The target was a bacterial L-rhamnose mutarotase.

Target sequence: MPSYAWVLGVRPGYEDEYRRRHDELWPEMADCLRAAGIRNYHIFRHGLTLFGYFETDDLEATITALREDPVNRRWSDYMADIMQVDLDPRTGFPFLLPRQWSLD

Starting nanobody, numbered sequentially along its chain: QLQLQESGPGLVKPSETLSLTCTVSGGSVSRRAYFWGWIRQPPGKGLEWIGHIDYKERTNYNPSLENRVTISVDTSKNQFSLKLSSVTAADTAVYYCARFSYVFAFLDHRGQGTLVTVSS

Folding the sequences together gives this model.
Amino acid sequence: MPSYAWVLGVRPGYEDEYRRRHDELWPEMADCLRAAGIRNYHIFRHGLTLFGYFETDDLEATITALREDPVNRRWSDYMADIMQVDLDPRTGFPFLLPRQWSLD
Amino acid sequence: QLQLQESGPGLVKPSETLSLTCTVSGGSVSRRAYFWGWIRQPPGKGLEWIGHIDYKERTNYNPSLENRVTISVDTSKNQFSLKLSSVTAADTAVYYCARFSYVFAFLDHRGQGTLVTVSS
Repeated sequence: MPSYAWVLGVRPGYEDEYRRRHDELWPEMADCLRAAGIRNYHIFRHGLTLFGYFETDDLEATITALREDPVNRRWSDYMADIMQVDLDPRTGFPFLLPRQWSLD
Repeated sequence: QLQLQESGPGLVKPSETLSLTCTVSGGSVSRRAYFWGWIRQPPGKGLEWIGHIDYKERTNYNPSLENRVTISVDTSKNQFSLKLSSVTAADTAVYYCARFSYVFAFLDHRGQGTLVTVSS
């Protein structure tokens, strides 16, 4: 199953709140992610930087499903007040990160 | 449904300012859940992020371009814009306006794109 990665930021002081909101993820948001074909989804944090990793068999279908899902829109609205975007072109934002290497 | 439409001159002379406007329909540039910006693709190259602006008019620009870029928003017209000064042939590209999510920034919603050629 193909894998992908992204980078985002959290506002200073909201690191624990970010984790709490995901620990309490809405059941319908979990359903949204699964229905989009996302598997093995992990989010890591270093300082204020968040790194996401996920797998999907059909990236274009996943992107389309998430763009159109009203649950994902409501989740985005909910999360926006604690998020911060620090755009460094060396990190690949706002795009998926380029794969550098993999091992089976 | 959300639509983004780029408009502006397709031909710009070297040393002049490239100016584009994005008209948003089916959504609002004032919504705090999203931020709005510009991407370009030079011929035969990958996508390059230019910059973005949010509902509070906070901007972030690609450091390689930041001395030449201004992004602004006009909430009364539901539009946002790009100005790129002192253009050269290297700025020839397809320019897209886009909406980005704070949760999945790579899930941009972009316009059809408009080719801007820098040529004398």

All structures and binding outcomes described here were predicted by computation rather than measured.

The first mutant, p.Ser101Asp in the binder's CDR3 loop, was predicted to bind far worse than the starting design. Serine had hydrogen-bonded to target Ser76, whereas aspartate yielded no reliable binding arrangement. A carboxylate cannot replace a hydroxyl as a donor and is costly to remove from water, either of which may have mattered. The starting design remained the incumbent, the best design so far.

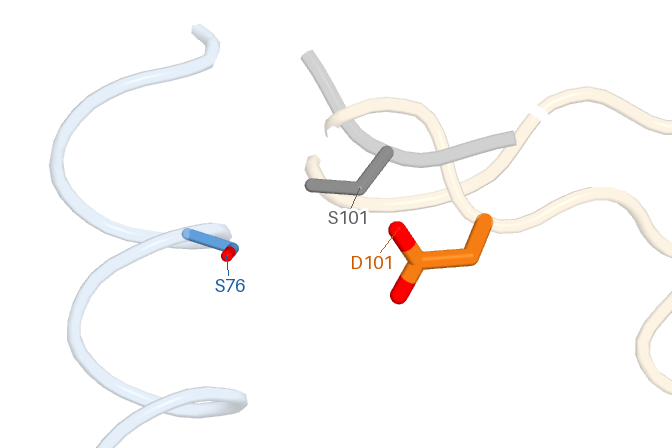
The p.Ser101Asp site with target Ser76, showing the old side chain in gray, the new in orange and the target in blue. In every panel, a dashed line is a polar contact in that particular model; some don't hold up in repeat predictions, and the text doesn't count them.

Also in CDR3, p.Ala105Tyr brought a large predicted loss. Alanine had rested against target Phe93 and Pro94, but the tyrosine mutant could not be placed with confidence. A phenol ring was probably too bulky for a site that suited a methyl group.

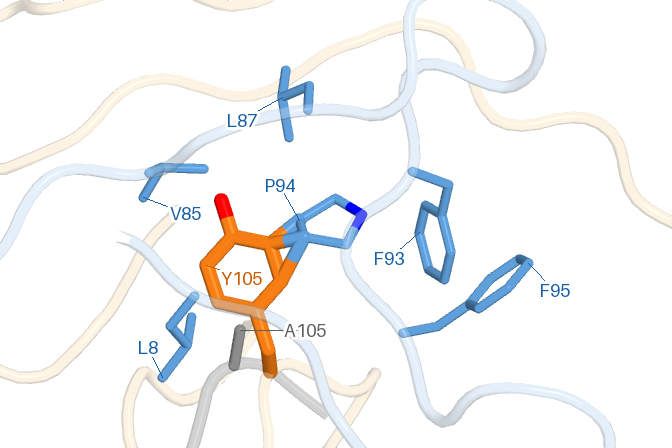
Mutation p.Ala105Tyr among target Leu8, Val85, Leu87, Phe93, Pro94 and Phe95.

With p.Phe104Tyr in CDR3, the nanobody was less likely to bind, by the model. Phenylalanine had packed against target Leu33, Tyr41 and Leu66; tyrosine instead hydrogen-bonded to target Asn72. Binder His52, Ser101 and Val103 lost their respective contacts with target Val85, Ser76 and Trp75. Accommodating a hydroxyl in this largely nonpolar pocket apparently disturbed the surrounding fit.

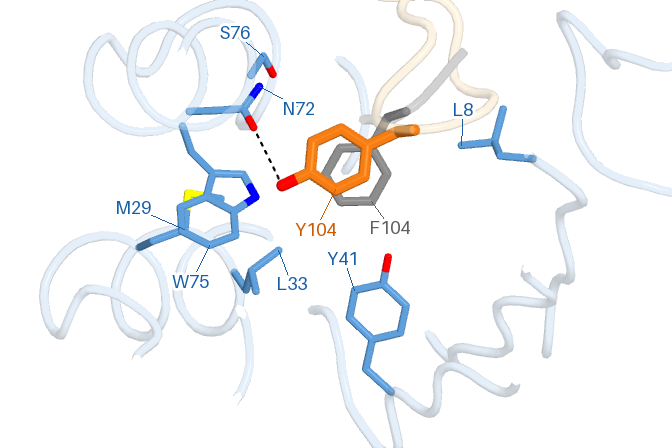
Mutation p.Phe104Tyr with target residues including Leu33, Tyr41, Asn72, Trp75 and Ser76.

The CDR3 mutant p.Ala105Phe was predicted to bind far worse than the incumbent. Alanine's contacts with target Phe93 and Pro94 gave way to an uncertain complex. Since phenylalanine lacks tyrosine's hydroxyl, their shared bulk seemed the likelier problem.

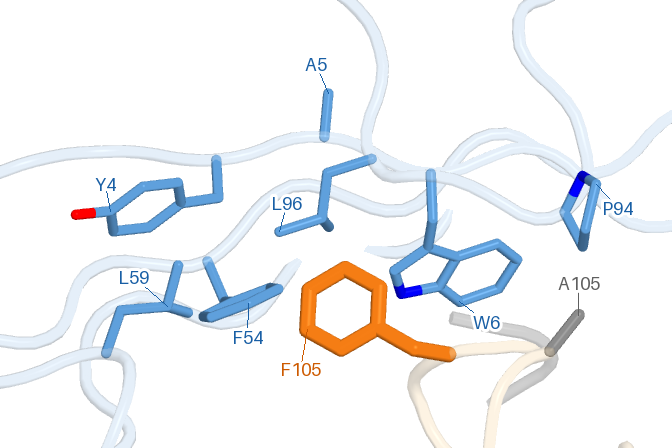
Mutant p.Ala105Phe laid onto the earlier design's pose, near target Trp6, Phe54, Pro94 and Leu96.

A large predicted loss followed p.Phe106Thr in CDR3. The phenyl ring had lain against target Trp6, Phe54, Phe95 and Leu96, while the residue's backbone hydrogen-bonded to that of target Pro94. No dependable complex emerged with threonine, which was presumably too small and polar to fill this hydrophobic site.

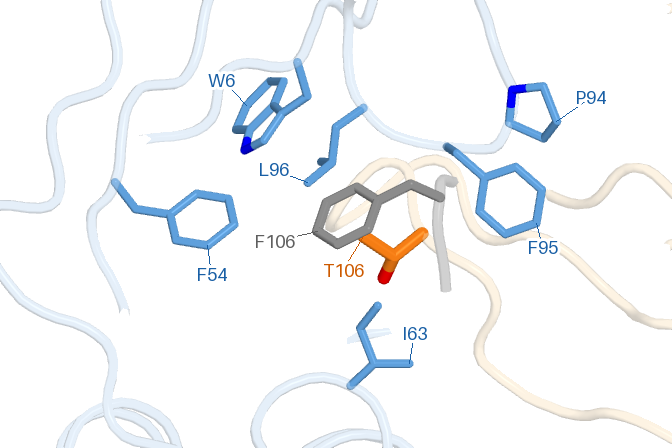
Mutation p.Phe106Thr among target Trp6, Phe54, Ile63, Pro94, Phe95 and Leu96.

In CDR1, p.Arg31Glu brought a large predicted gain. Arginine had made no persistent target contact, whereas glutamate formed a salt bridge with target Arg73, on a helix. Reversing the charge plausibly turned repulsion into attraction. The backbones of binder Ala33 and Tyr102 also gained hydrogen bonds to target Ser76, and binder Phe104 reached target Ile38. In exchange, binder Phe35 and Ala105 left target Phe93, and binder Phe106 left target Phe95. This mutant became the incumbent, carrying Glu31 forward.

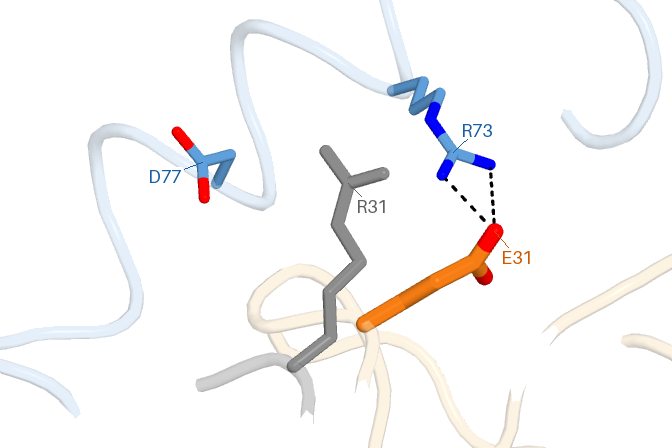
Mutation p.Arg31Glu beside target Arg73 and Asp77.

The adjacent CDR1 mutation, p.Arg32Tyr, made the nanobody far less likely to bind, by the model. In the incumbent, arginine lay against target Asp77, formed a salt bridge with it and hydrogen-bonded to its backbone. Tyrosine left the binding arrangement unresolved, probably because a neutral ring could not replace that charge pairing.

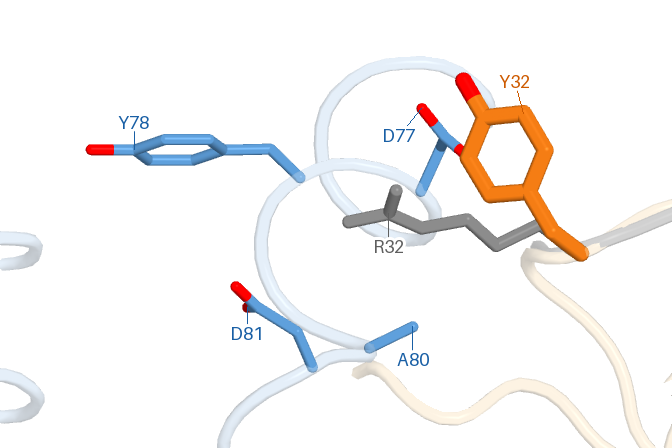
Mutant p.Arg32Tyr laid onto the earlier design's pose, with target Asp77, Tyr78, Ala80 and Asp81.

Predicted binding was essentially unchanged by p.Val103Thr in CDR3. Threonine, which resembles valine in size and branching, kept the same packing against target Trp75, Ser76 and Met79. Shape therefore seemed more important here than strict hydrophobicity. The incumbent retained valine.

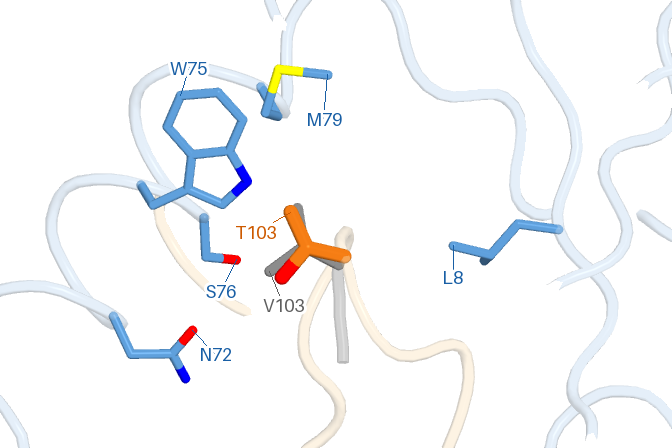
Mutation p.Val103Thr among target Leu8, Asn72, Trp75, Ser76 and Met79.

At the end of CDR3, p.His109Tyr left the nanobody about as likely to bind, by the model. Histidine had only grazed target Arg67, and tyrosine packed against it. However, binder Asn62 lost contact with target Pro89, and binder Tyr102 lost its backbone hydrogen bond to target Ser76. These effects may have cancelled, and the mutation was not kept.

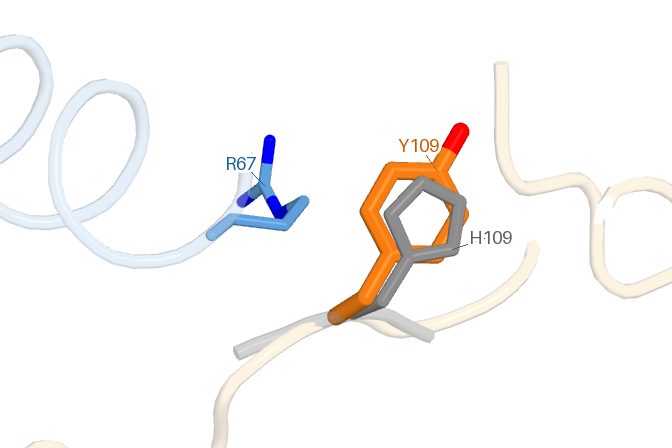
Mutation p.His109Tyr beside target Arg67.

The CDR3 mutation p.Ala105Trp produced a large predicted loss. In this incumbent alanine touched target Ile63; tryptophan instead spread across target Trp6, Leu8, Phe93, Pro94 and Leu96, while binder Asn62 left target Pro89. The broader packing did not explain the outcome, although fitting so large a ring may have strained the loop.

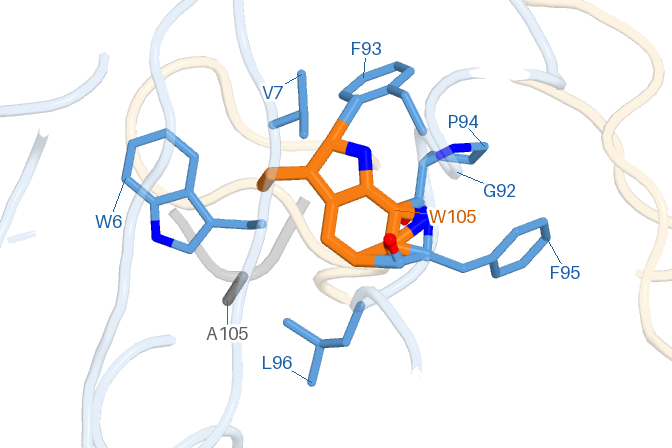
Mutation p.Ala105Trp, with the old binder laid onto the new pose, near target Trp6, Phe93, Pro94 and Leu96.

The mutant p.Tyr102Phe, in CDR3, was predicted to bind worse. Tyrosine had packed against target Ala80, Met83 and Val85, with its backbone hydrogen-bonded to target Ser76. Phenylalanine touched only target Val85 and Phe93. Binder Ala33 also lost its bond to target Ser76, and binder Asn62 its contact with target Pro89. Because the lost hydrogen bonds involved the binder's backbone, the hydroxyl probably helped indirectly, by positioning the ring and loop.

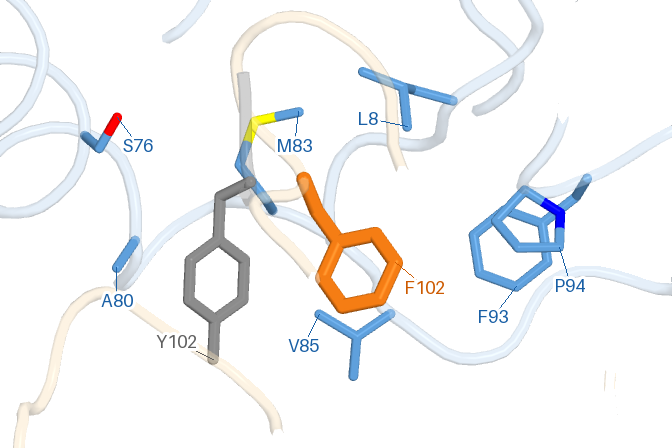
Mutation p.Tyr102Phe among target Ser76, Ala80, Met83, Val85 and Phe93.

Made on the Glu31 incumbent, p.Ala105Phe again gave a large predicted loss. The ring kept alanine's contact with target Ile63 and added target Phe54 and Leu96. Meanwhile binder Arg32, Trp49 and Asn62 lost packing against target Asp77, Phe95 and Pro89, respectively. Extra local contact apparently came at the expense of the wider interface.

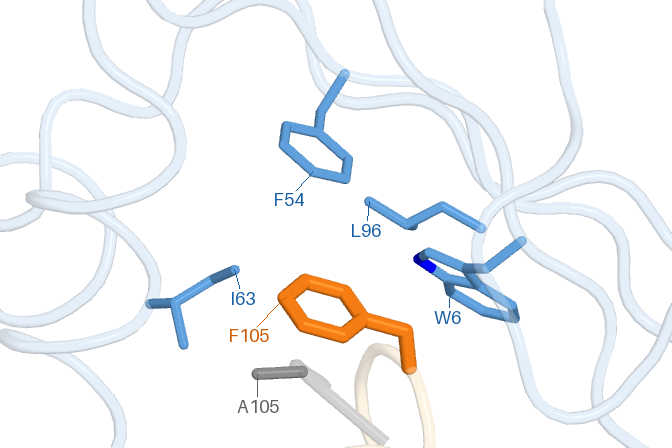
Mutation p.Ala105Phe with target Trp6, Phe54, Ile63 and Leu96.

At the base of CDR3, p.Arg99Trp made binding less likely, by the model. Arginine had scarcely reached target Arg67, whereas tryptophan lay against it. Binder Phe35 regained target Phe93, and binder Asn62 lost target Pro89. These exchanges offered no clear explanation for the decline.

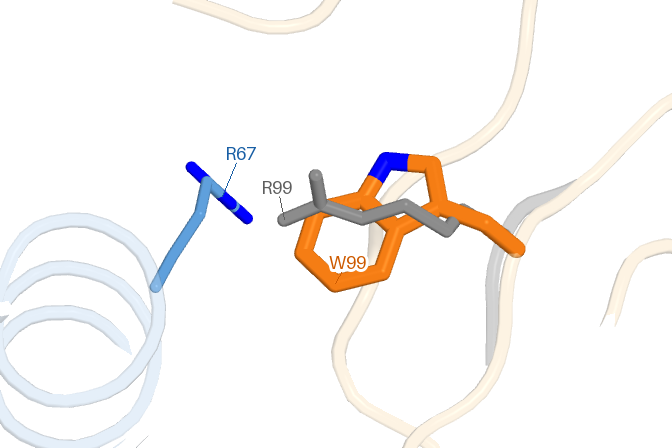
Mutation p.Arg99Trp beside target Arg67.

With p.Tyr102Glu in CDR3, the nanobody was predicted to bind far worse. Tyrosine had covered target Ala80, Met83 and Val85 and bonded through its backbone to target Ser76; glutamate gave no trustworthy placement. A charged side chain was probably a poor match for that nonpolar patch.

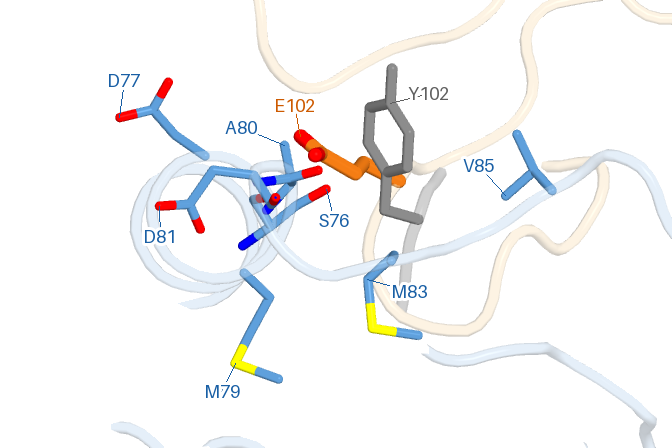
Mutant p.Tyr102Glu laid onto the earlier design's pose, near target Ser76, Ala80, Met83 and Val85.

In CDR1, p.Ala33Phe caused a large predicted loss. Alanine had nestled against target Ser76 and Asp77, its backbone hydrogen-bonded to the former. The mutant's position on the target was uncertain, suggesting that a ring prevented this close approach to the helix.

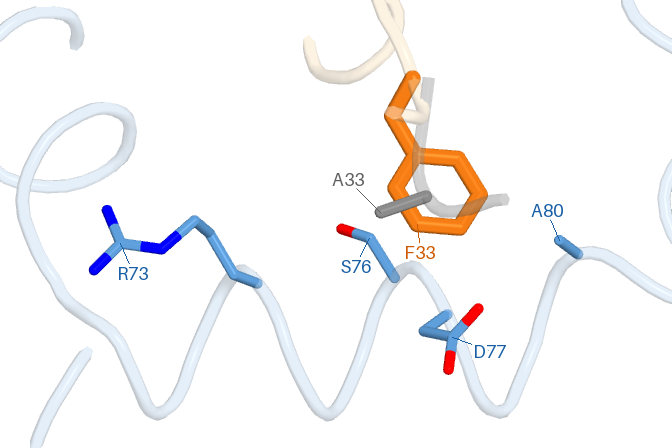
Mutation p.Ala33Phe with target Arg73, Ser76, Asp77 and Ala80.

The CDR1 mutant p.Glu31Asp was predicted to bind better and replaced the incumbent. Aspartate preserved glutamate's salt bridge with target Arg73, although binder Arg32 lost its packing against target Asp77. The contacts alone did not explain the gain; a shorter side chain may have sacrificed less flexibility in making the same ion pair.

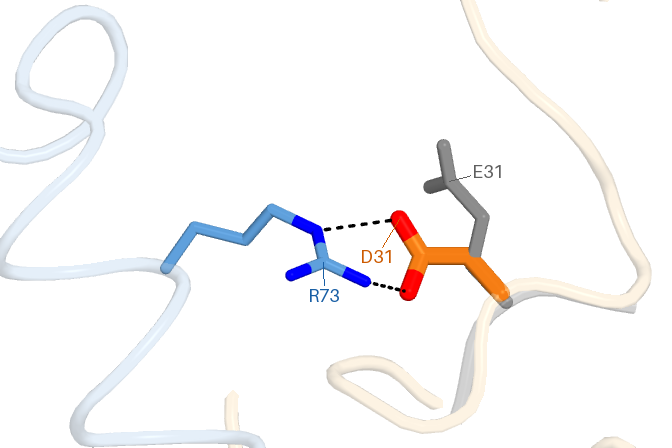
Mutation p.Glu31Asp beside target Arg73.

The best design overall thus differed from the start only by p.Arg31Asp. It was predicted to bind far better than the start, with a confidently modelled interface.

Final sequence: QLQLQESGPGLVKPSETLSLTCTVSGGSVSDRAYFWGWIRQPPGKGLEWIGHIDYKERTNYNPSLENRVTISVDTSKNQFSLKLSSVTAADTAVYYCARFSYVFAFLDHRGQGTLVTVSS

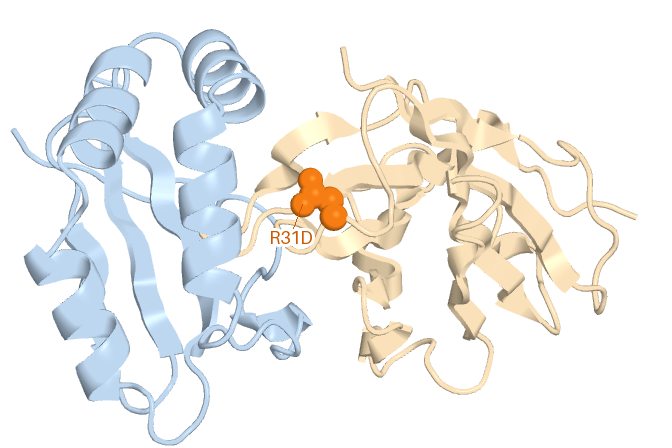
The whole final complex, with the target in pale blue, the binder in pale orange and the p.Arg31Asp side chain as orange spheres.

Against this target, the predictions favored a CDR1 that matched the charges on the facing helix. That meant an acid at binder position 31, preferably aspartate, opposite target Arg73, and arginine at position 32 opposite target Asp77. A small residue at position 33 appeared to let the binder's backbone reach target Ser76.

In CDR3, they favored close hydrophobic packing. In the final model, binder Tyr102 covered target Ala80, Met83 and Val85; binder Phe104 sat among target Trp6, Ile38, Tyr41, Phe54 and Leu66; and binder Phe106 met target Ile63 and Leu96. Between these rings, position 103 accepted valine or threonine, while position 105 favored alanine over every aromatic residue tried. Binder framework residues, including Trp49, rested on the target loop bearing Pro89, Pro94 and Phe95, but their preferences went untested.

The predictions disfavored acids at binder positions 101 and 102, and the aromatic replacements tried at 32, 33, 99 and 105. They also disfavored threonine at 106, removing the hydroxyl at 102 and adding one at 104. Predicted gains came from pairing a charge on the target's helix while keeping the binder's hydrophobic side chains, and none came from enlarging a side chain.